Scientist: The target is the carrier domain of sorA, a highly reducing polyketide synthase from Penicillium rubens: DAVRVVGTAIAEMLAEMFLVPIEDVDLGQSPSQQGVDSLVAVEVRNMLFSQAGAEVSIFNIMQSPSLTQLAIDVVDRS

The starting design is a 68-residue minibinder: PPETPEERALFRRLRRRYRPYIEALPERVQRRLEGGDYSPELRRRYWEFLLRYLKRKGLIPEDETLEQ

Structure prediction before any mutation:
Amino acid sequence: DAVRVVGTAIAEMLAEMFLVPIEDVDLGQSPSQQGVDSLVAVEVRNMLFSQAGAEVSIFNIMQSPSLTQLAIDVVDRS
Amino acid sequence: PPETPEERALFRRLRRRYRPYIEALPERVQRRLEGGDYSPELRRRYWEFLLRYLKRKGLIPEDETLEQ
């Protein structure tokens, strides 16, 4: 479904940014728990807009309880 | 904002020190570490991710930092 597709894309984005295998990115954990701070969040926001057309704020990215919830938010805003 | 002379010196030192590991990475990752399109703060973050990766692989000491 769309949430699963977007969640996988977000995980791939983070894995590339952090230089880790995709398996190390946990969709059930928050972006901040996995290393997303305000600087990284700006880049994530830019990528979400350019690749999905979704306008998600830095605050929403950093406060999201999980990458899955972030994916839901992206689907809702794209 | 443009990088300071201190930041320029830091990135030059990092490129020199970790050059063999950088050359083994995909070109897009190399450009991310080298690119002037990113703020110095974000570029520093990417270098921190690289050091974390190298430590996990056992290629550099666990206590190594960007400032060393």
């Amino acid at each position: 479904d769309a949430v699963r597709v977007v969640g996988t894309a977000i995980a791939e984005m983070l894995a590339e940014m952090f230089l880790v295998p995709i398996e190390d990115v946990d969709l059930g954990q928050s972006p901040s728990q996995q290393g997303v701070d305000s600087l990284v969040a700006v880049e994530v926001r830019n990528m979400l807009f350019s690749q999905a057309g979704a306008e998600v704020s830095i605050f929403n990215i950093m406060q999201s309880p999980s990458l899955t919830q972030l994916a839901i938010d992206v689907v809702d805003r794209s | 904002p443009p990088e300071t002379p201190e930041e320029r010196a830091l990135f030059r030192r990092l490129r020199r020190r970790y050059r063999p590991y950088i050359e083994a990475l995909p070109e897009r990752v190399q450009r991310r570490l080298e690119g002037g399109d990113y703020s110095p703060e974000l570029r520093r973050r990417y270098w921190e991710f690289l050091l974390r990766y190298l430590k996990r692989k056992g290629l550099i000491p666990e206590d190594e930092t960007l400032e060393q």

How does it sit on the target?

Colleague: Every structure and binding effect here is computed, not measured. From the binder's second helix, R28 forms a salt bridge with target E16, R32 rests against that same glutamate, and V29 touches target L19. Along the third helix, E41 and L42 meet target L39, while R45 pairs with target D37. Y46 lies against target M17, F49 covers target M17, F18 and V40, and L50 and Y53 meet target L19. Finally, R56 hydrogen-bonds to the backbone of target L19 and touches target V20.

Scientist: Take the best design so far as the reference. Does L42→M make the binder stick better?

Colleague: Yes, it improves predicted binding and becomes the reference. Methionine keeps the contact with target L39 and also reaches target E43. Binder Y38 gains target E43 and binder R45 gains target L39, though binder F49 loses target V40. The flexible side chain may help its neighbours settle against this target helix.

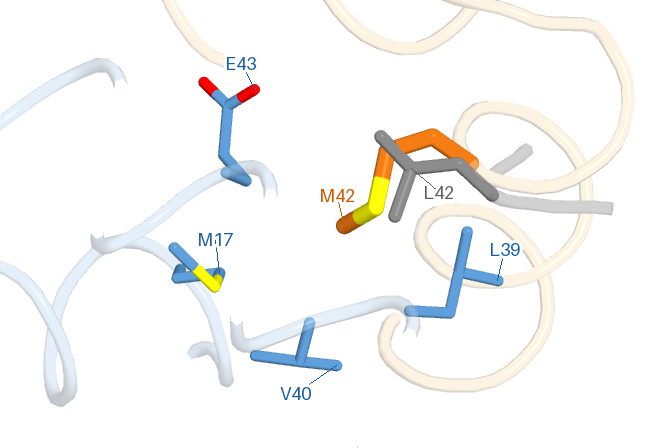
L42→M beside target M17, L39, V40 and E43, with the old side chain gray, the new one orange and target residues blue. In every panel, a dashed line is a polar contact in that particular model; the text counts only contacts that most of the models share.

Scientist: Is Y46→I harmful or helpful?

Colleague: Very harmful, by the prediction. Tyrosine lies against target M17, whereas the isoleucine design has no reliable placement on the target. A short, branched side chain probably cannot replace the broad ring.

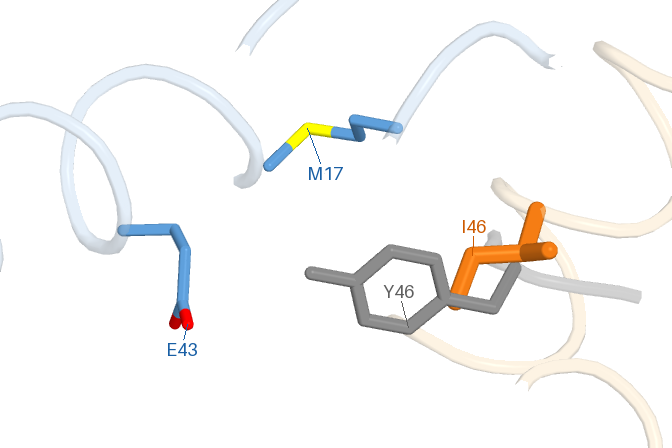
Y46→I with target M17 and E43.

Scientist: Is the design with E41→D and R45→F predicted to bind more tightly than the reference?

Colleague: No, predicted binding is far weaker. In the reference both residues touch target L39, and R45 pairs with target D37. The new design cannot be placed with confidence. Losing the salt bridge is a plausible cause, but the two mutations are not separated.

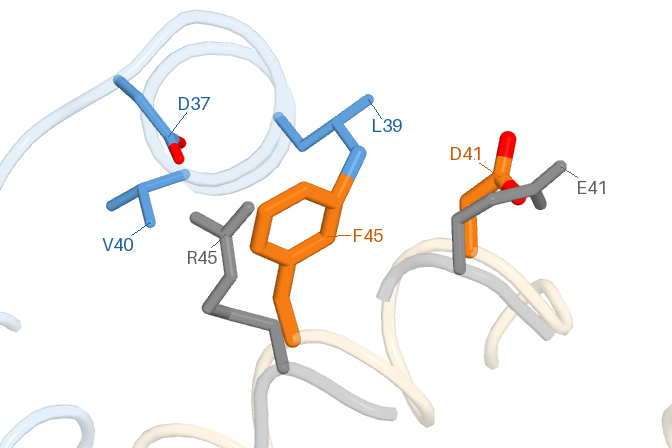
E41→D and R45→F with target D37, L39 and V40.

Scientist: Are E7→D, E41→P and F49→Y together an upgrade?

Colleague: Yes, a large predicted upgrade, and all three carry forward. Position 7, in the first helix, has no steady target contact either way. P41 still touches target L39, Y49 still covers target M17 and F18, and binder R45 adds target V40. Proline may suit the start of the third helix, and it removes a negative charge near an acidic patch. Still, the contacts change too little to explain the gain or single out one mutation.

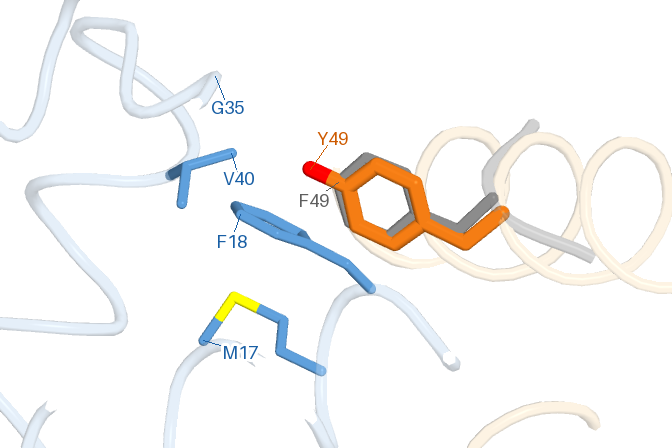
F49→Y with target M17, F18, G35 and V40.

Scientist: Would R45→Q, Y49→I and K55→R make the binder better?

Colleague: Probably not; the prediction looks far worse, and no dependable pose emerges. Glutamine lacks the charge that pairs with target D37, and isoleucine lacks the ring that covers target M17 and F18. Either loss could matter, while K55 has no steady contact to lose.

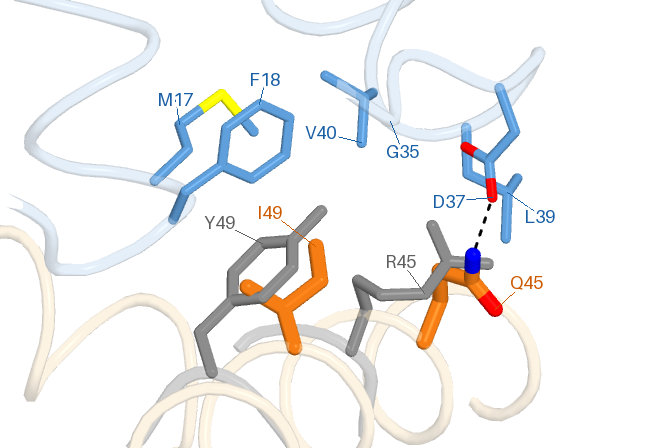
R45→Q and Y49→I with target M17, F18, D37, L39 and V40.

Scientist: Do E27→R and L33→F help it stick to the target?

Colleague: Yes, computed binding improves, and this is the new reference. Neither second-helix position makes steady target contact, before or after. Nearby, binder R32 gains a salt bridge to target E16 and a hydrogen bond to the backbone of target M17, while binder V29 trades target L19 for E16. The benefit seems indirect, perhaps through helix packing or a more positive charge facing an acidic target.

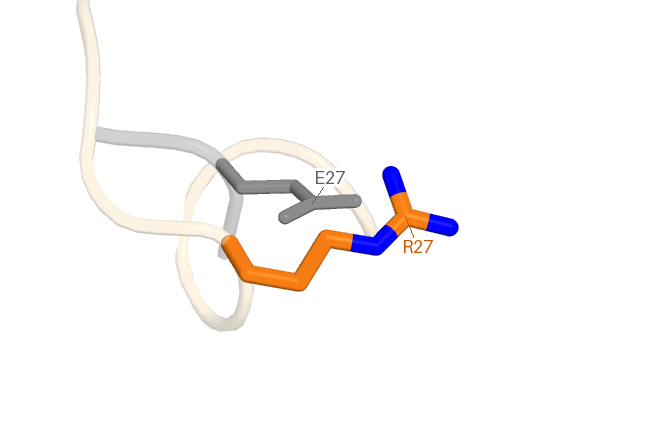
E27→R, with no target residue near enough to be drawn.

Scientist: Is Y49→W with Y53→I helpful or harmful?

Colleague: Harmful, and severely so in the prediction. The reference's Y49 covers target M17 and F18, and Y53 meets target L19, but this design finds no convincing position. Tryptophan may be too bulky, isoleucine may leave a gap, or both.

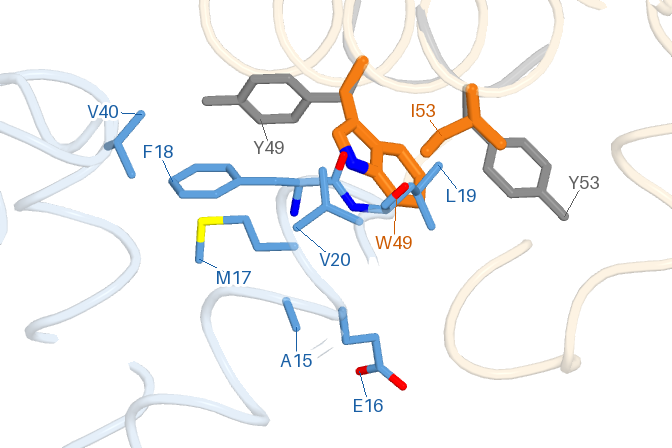
Y49→W and Y53→I laid onto the earlier design's pose, near target M17, F18, L19 and V20.

Scientist: Does R45→F alone give tighter modelled binding?

Colleague: No, modelled binding is much weaker. Phenylalanine keeps target V40 and finds target M17 and F18, but gives up target L39 and the D37 salt bridge. Binder Y49 and the R32 hydrogen bond both come away from target M17, and binder Y38 leaves target E43. The new hydrophobic contacts apparently cannot repay the lost charge pair and the disturbed neighbours.

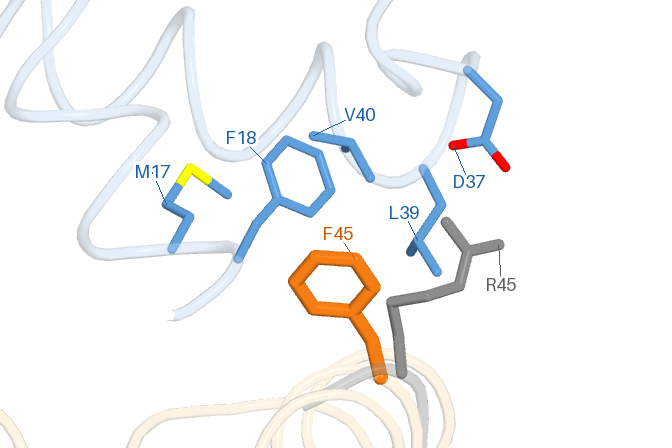
R45→F with target M17, F18, D37, L39 and V40.

Scientist: Is Y46→F an upgrade over the reference?

Colleague: No, it is predicted to be a sideways move, so Y46 stays. Phenylalanine only grazes target M17, which tyrosine rests against. Set beside the isoleucine result, this suggests that the ring matters and the hydroxyl adds little.

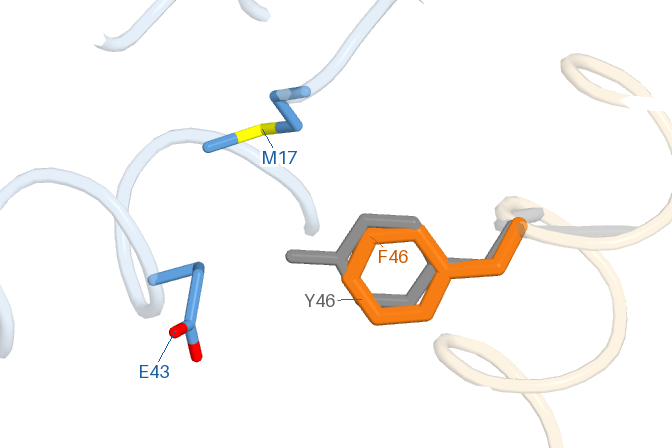
Y46→F with target M17 and E43.

Scientist: Would R28→E and Y49→S improve the binder?

Colleague: Probably not; it is computed to be far worse, with no trustworthy pose. R28→E puts a negative charge where arginine pairs with target E16, and serine is too small to cover target M17 and F18 as tyrosine does. Both could contribute.

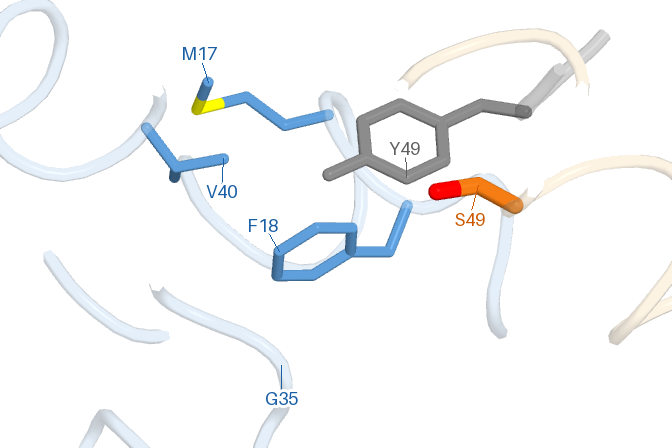
Y49→S with target M17, F18, G35 and V40.

Scientist: Does R28→E make it stick better when combined with R45→Y?

Colleague: No, predicted binding gets much worse. Both arginines that pair with target E16 and D37 are gone, which probably spoils the charge match. The placement is too uncertain to describe new contacts.

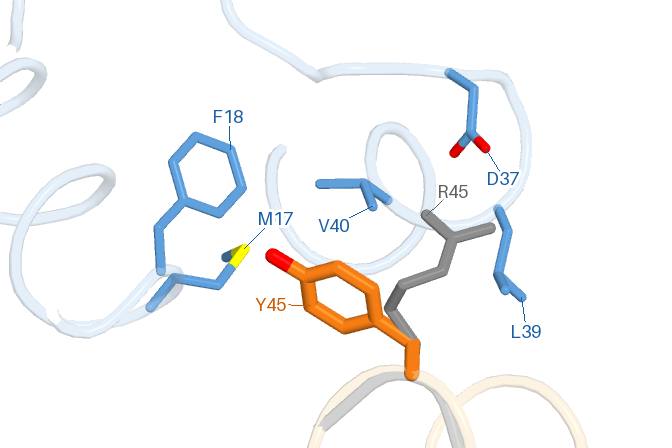
R45→Y laid onto the earlier design's pose, near target M17, F18, D37, L39 and V40.

Scientist: Do R28→F and R32→K harm or help?

Colleague: They are expected to do great harm, and no clear pose results. Both reference arginines form salt bridges with target E16, and R32 also hydrogen-bonds to the target backbone at E16 and M17. Phenylalanine has no charge. Lysine keeps one, but may not reproduce the bonds made by arginine's forked tip.

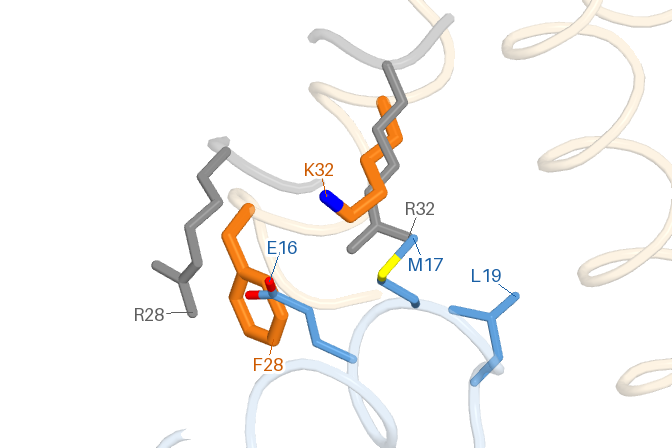
R28→F and R32→K with target E16, M17 and L19.

Scientist: Is the Y49→N design expected to bind more tightly?

Colleague: No, it is expected to bind far more weakly. Asparagine exchanges packing against target M17 and F18 for a hydrogen bond to the F18 backbone, and the binder shifts. Binder L25 and V29 now touch target L19, and binder R31 pairs with target E43, but binder R32 loses its salt bridge and backbone bonds. The ring seems to hold the binder in register.

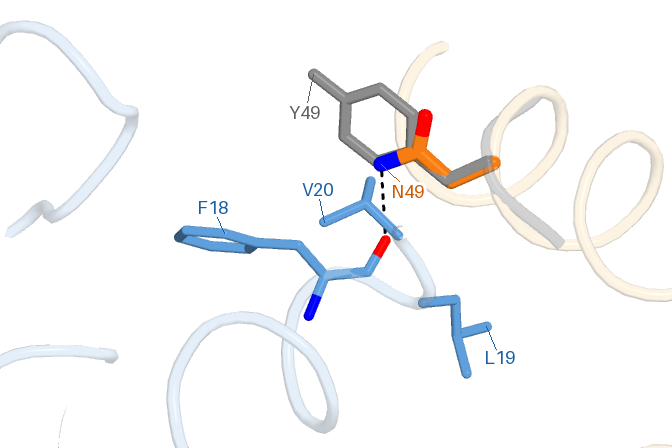
Y49→N with the old binder laid onto the new pose, near target F18, L19 and V20.

Scientist: Is V29→A with M42→L an upgrade?

Colleague: No, it is a steep predicted downgrade. Alanine loses valine's contact with target E16, and binder R32 loses its bond to the backbone of target M17. Leucine touches target L39 and E43, where the reference's methionine now touches only L39, so reaching E43 is no guarantee of benefit. The lost contacts point toward position 29, but the return to leucine may cost something too.

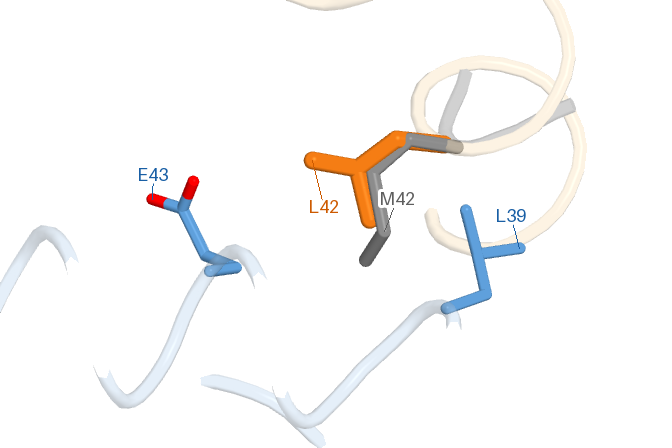
M42→L with target L39 and E43.

Scientist: Would R28→M make a better binder?

Colleague: Probably not; it looks much worse in the prediction. Methionine still lies against target E16 but cannot form the salt bridge, and binder V29 loses that glutamate as well. This single mutation suggests that position 28 needs positive charge as well as length.

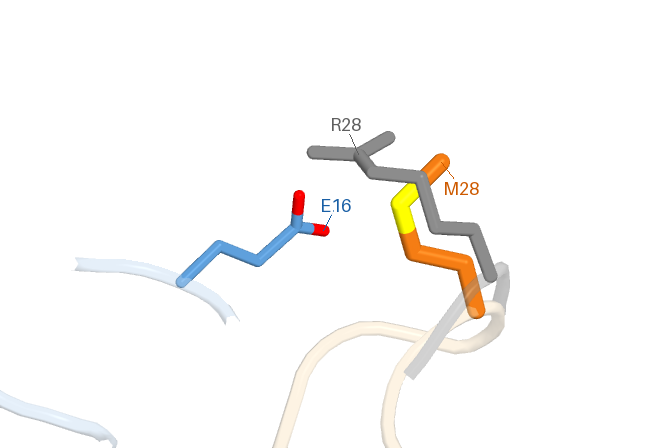
R28→M with target E16.

Scientist: Does the binder stick better with M42→N and R45→E?

Colleague: No, computed binding falls sharply, leaving its position uncertain. Asparagine puts a short polar group where methionine meets target L39, and glutamate probably repels target D37, the arginine's former partner. Their shares of the loss are unknown.

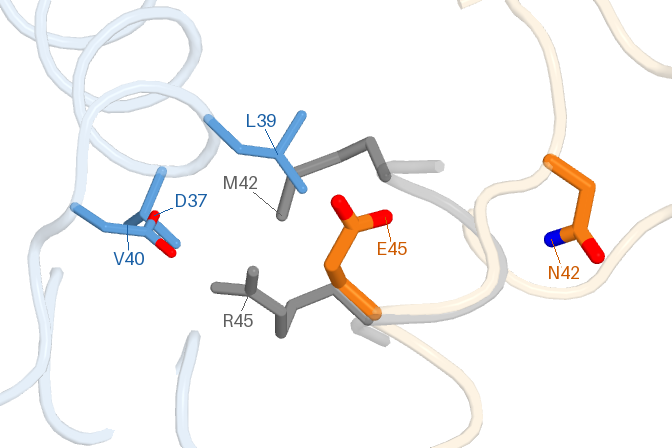
M42→N and R45→E laid onto the earlier design's pose, near target D37, L39 and V40.

Scientist: Are R15→A and Y49→I harmful or helpful?

Colleague: Harmful, according to the prediction. Binder position 15 has no steady target contact in either form. Isoleucine touches target F18 and L19 instead of M17 and F18. Binder V29 moves from target E16 to L19, and binder R32 loses its salt bridge. Binder M42 gains target V40, while binder R45 leaves target L39 and bonds to the backbone of target G35. Hydrophobicity alone seems not to replace the ring, although R15→A may contribute.

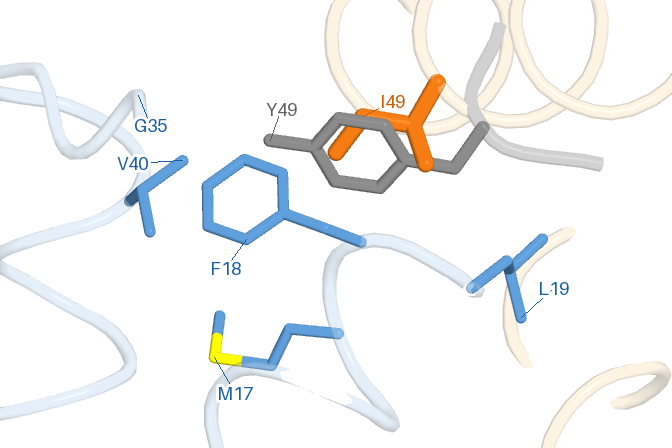
Y49→I with target M17, F18, L19, G35 and V40.

Scientist: Do V29→K, M42→L and Y49→R tighten predicted binding?

Colleague: No, it is predicted to be far weaker, with no reliable arrangement on the target. The old residues touch target E16, L39 and the M17–F18 pair, respectively. Arginine probably suits that hydrophobic pair poorly, but the other two mutations cannot be ruled out.

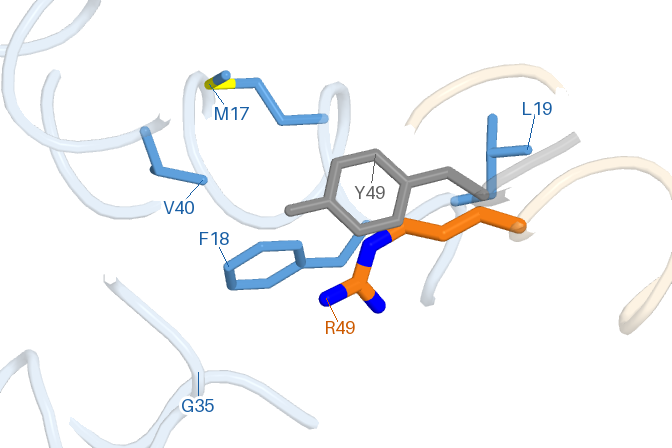
Y49→R with target M17, F18, L19, G35 and V40.

Scientist: Which design comes out best overall?

Colleague: The one carrying E7→D, E27→R, L33→F, E41→P, L42→M and F49→Y, with a confidently modelled interface and far better predicted binding than the start: PPETPEDRALFRRLRRRYRPYIEALPRRVQRRFEGGDYSPPMRRRYWEYLLRYLKRKGLIPEDETLEQ

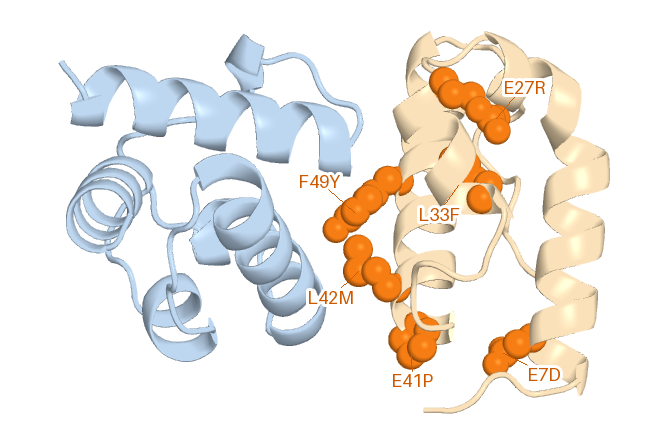
The final complex, with the target pale blue, the binder pale orange and side chains that differ from the start as orange spheres.

Scientist: What does this target want from a binder?

Colleague: The predictions favor hydrophobic packing flanked by positive charge. Binder R28 and R32 pair with target E16, and binder R45 with target D37. Single mutations support the arginines at 28 and 45, while the case for R32 rests on contacts and combined changes. Between them, aromatic rings suit target M17 and F18: tyrosine or phenylalanine at binder position 46, and tyrosine at 49 in the best design.

Around that core, binder V29 meets target E16, Y38 meets target E43, P41 and M42 meet target L39, and L50, Y53 and R56 hold the target's L19–V20 loop. Of the retained mutations, only L42→M shows a predicted benefit on its own; the others are favored as groups. The predictions argue against neutral or acidic replacements at binder positions 28 and 45, and against giving up the rings at 46 and 49, even where the substitute makes new contacts.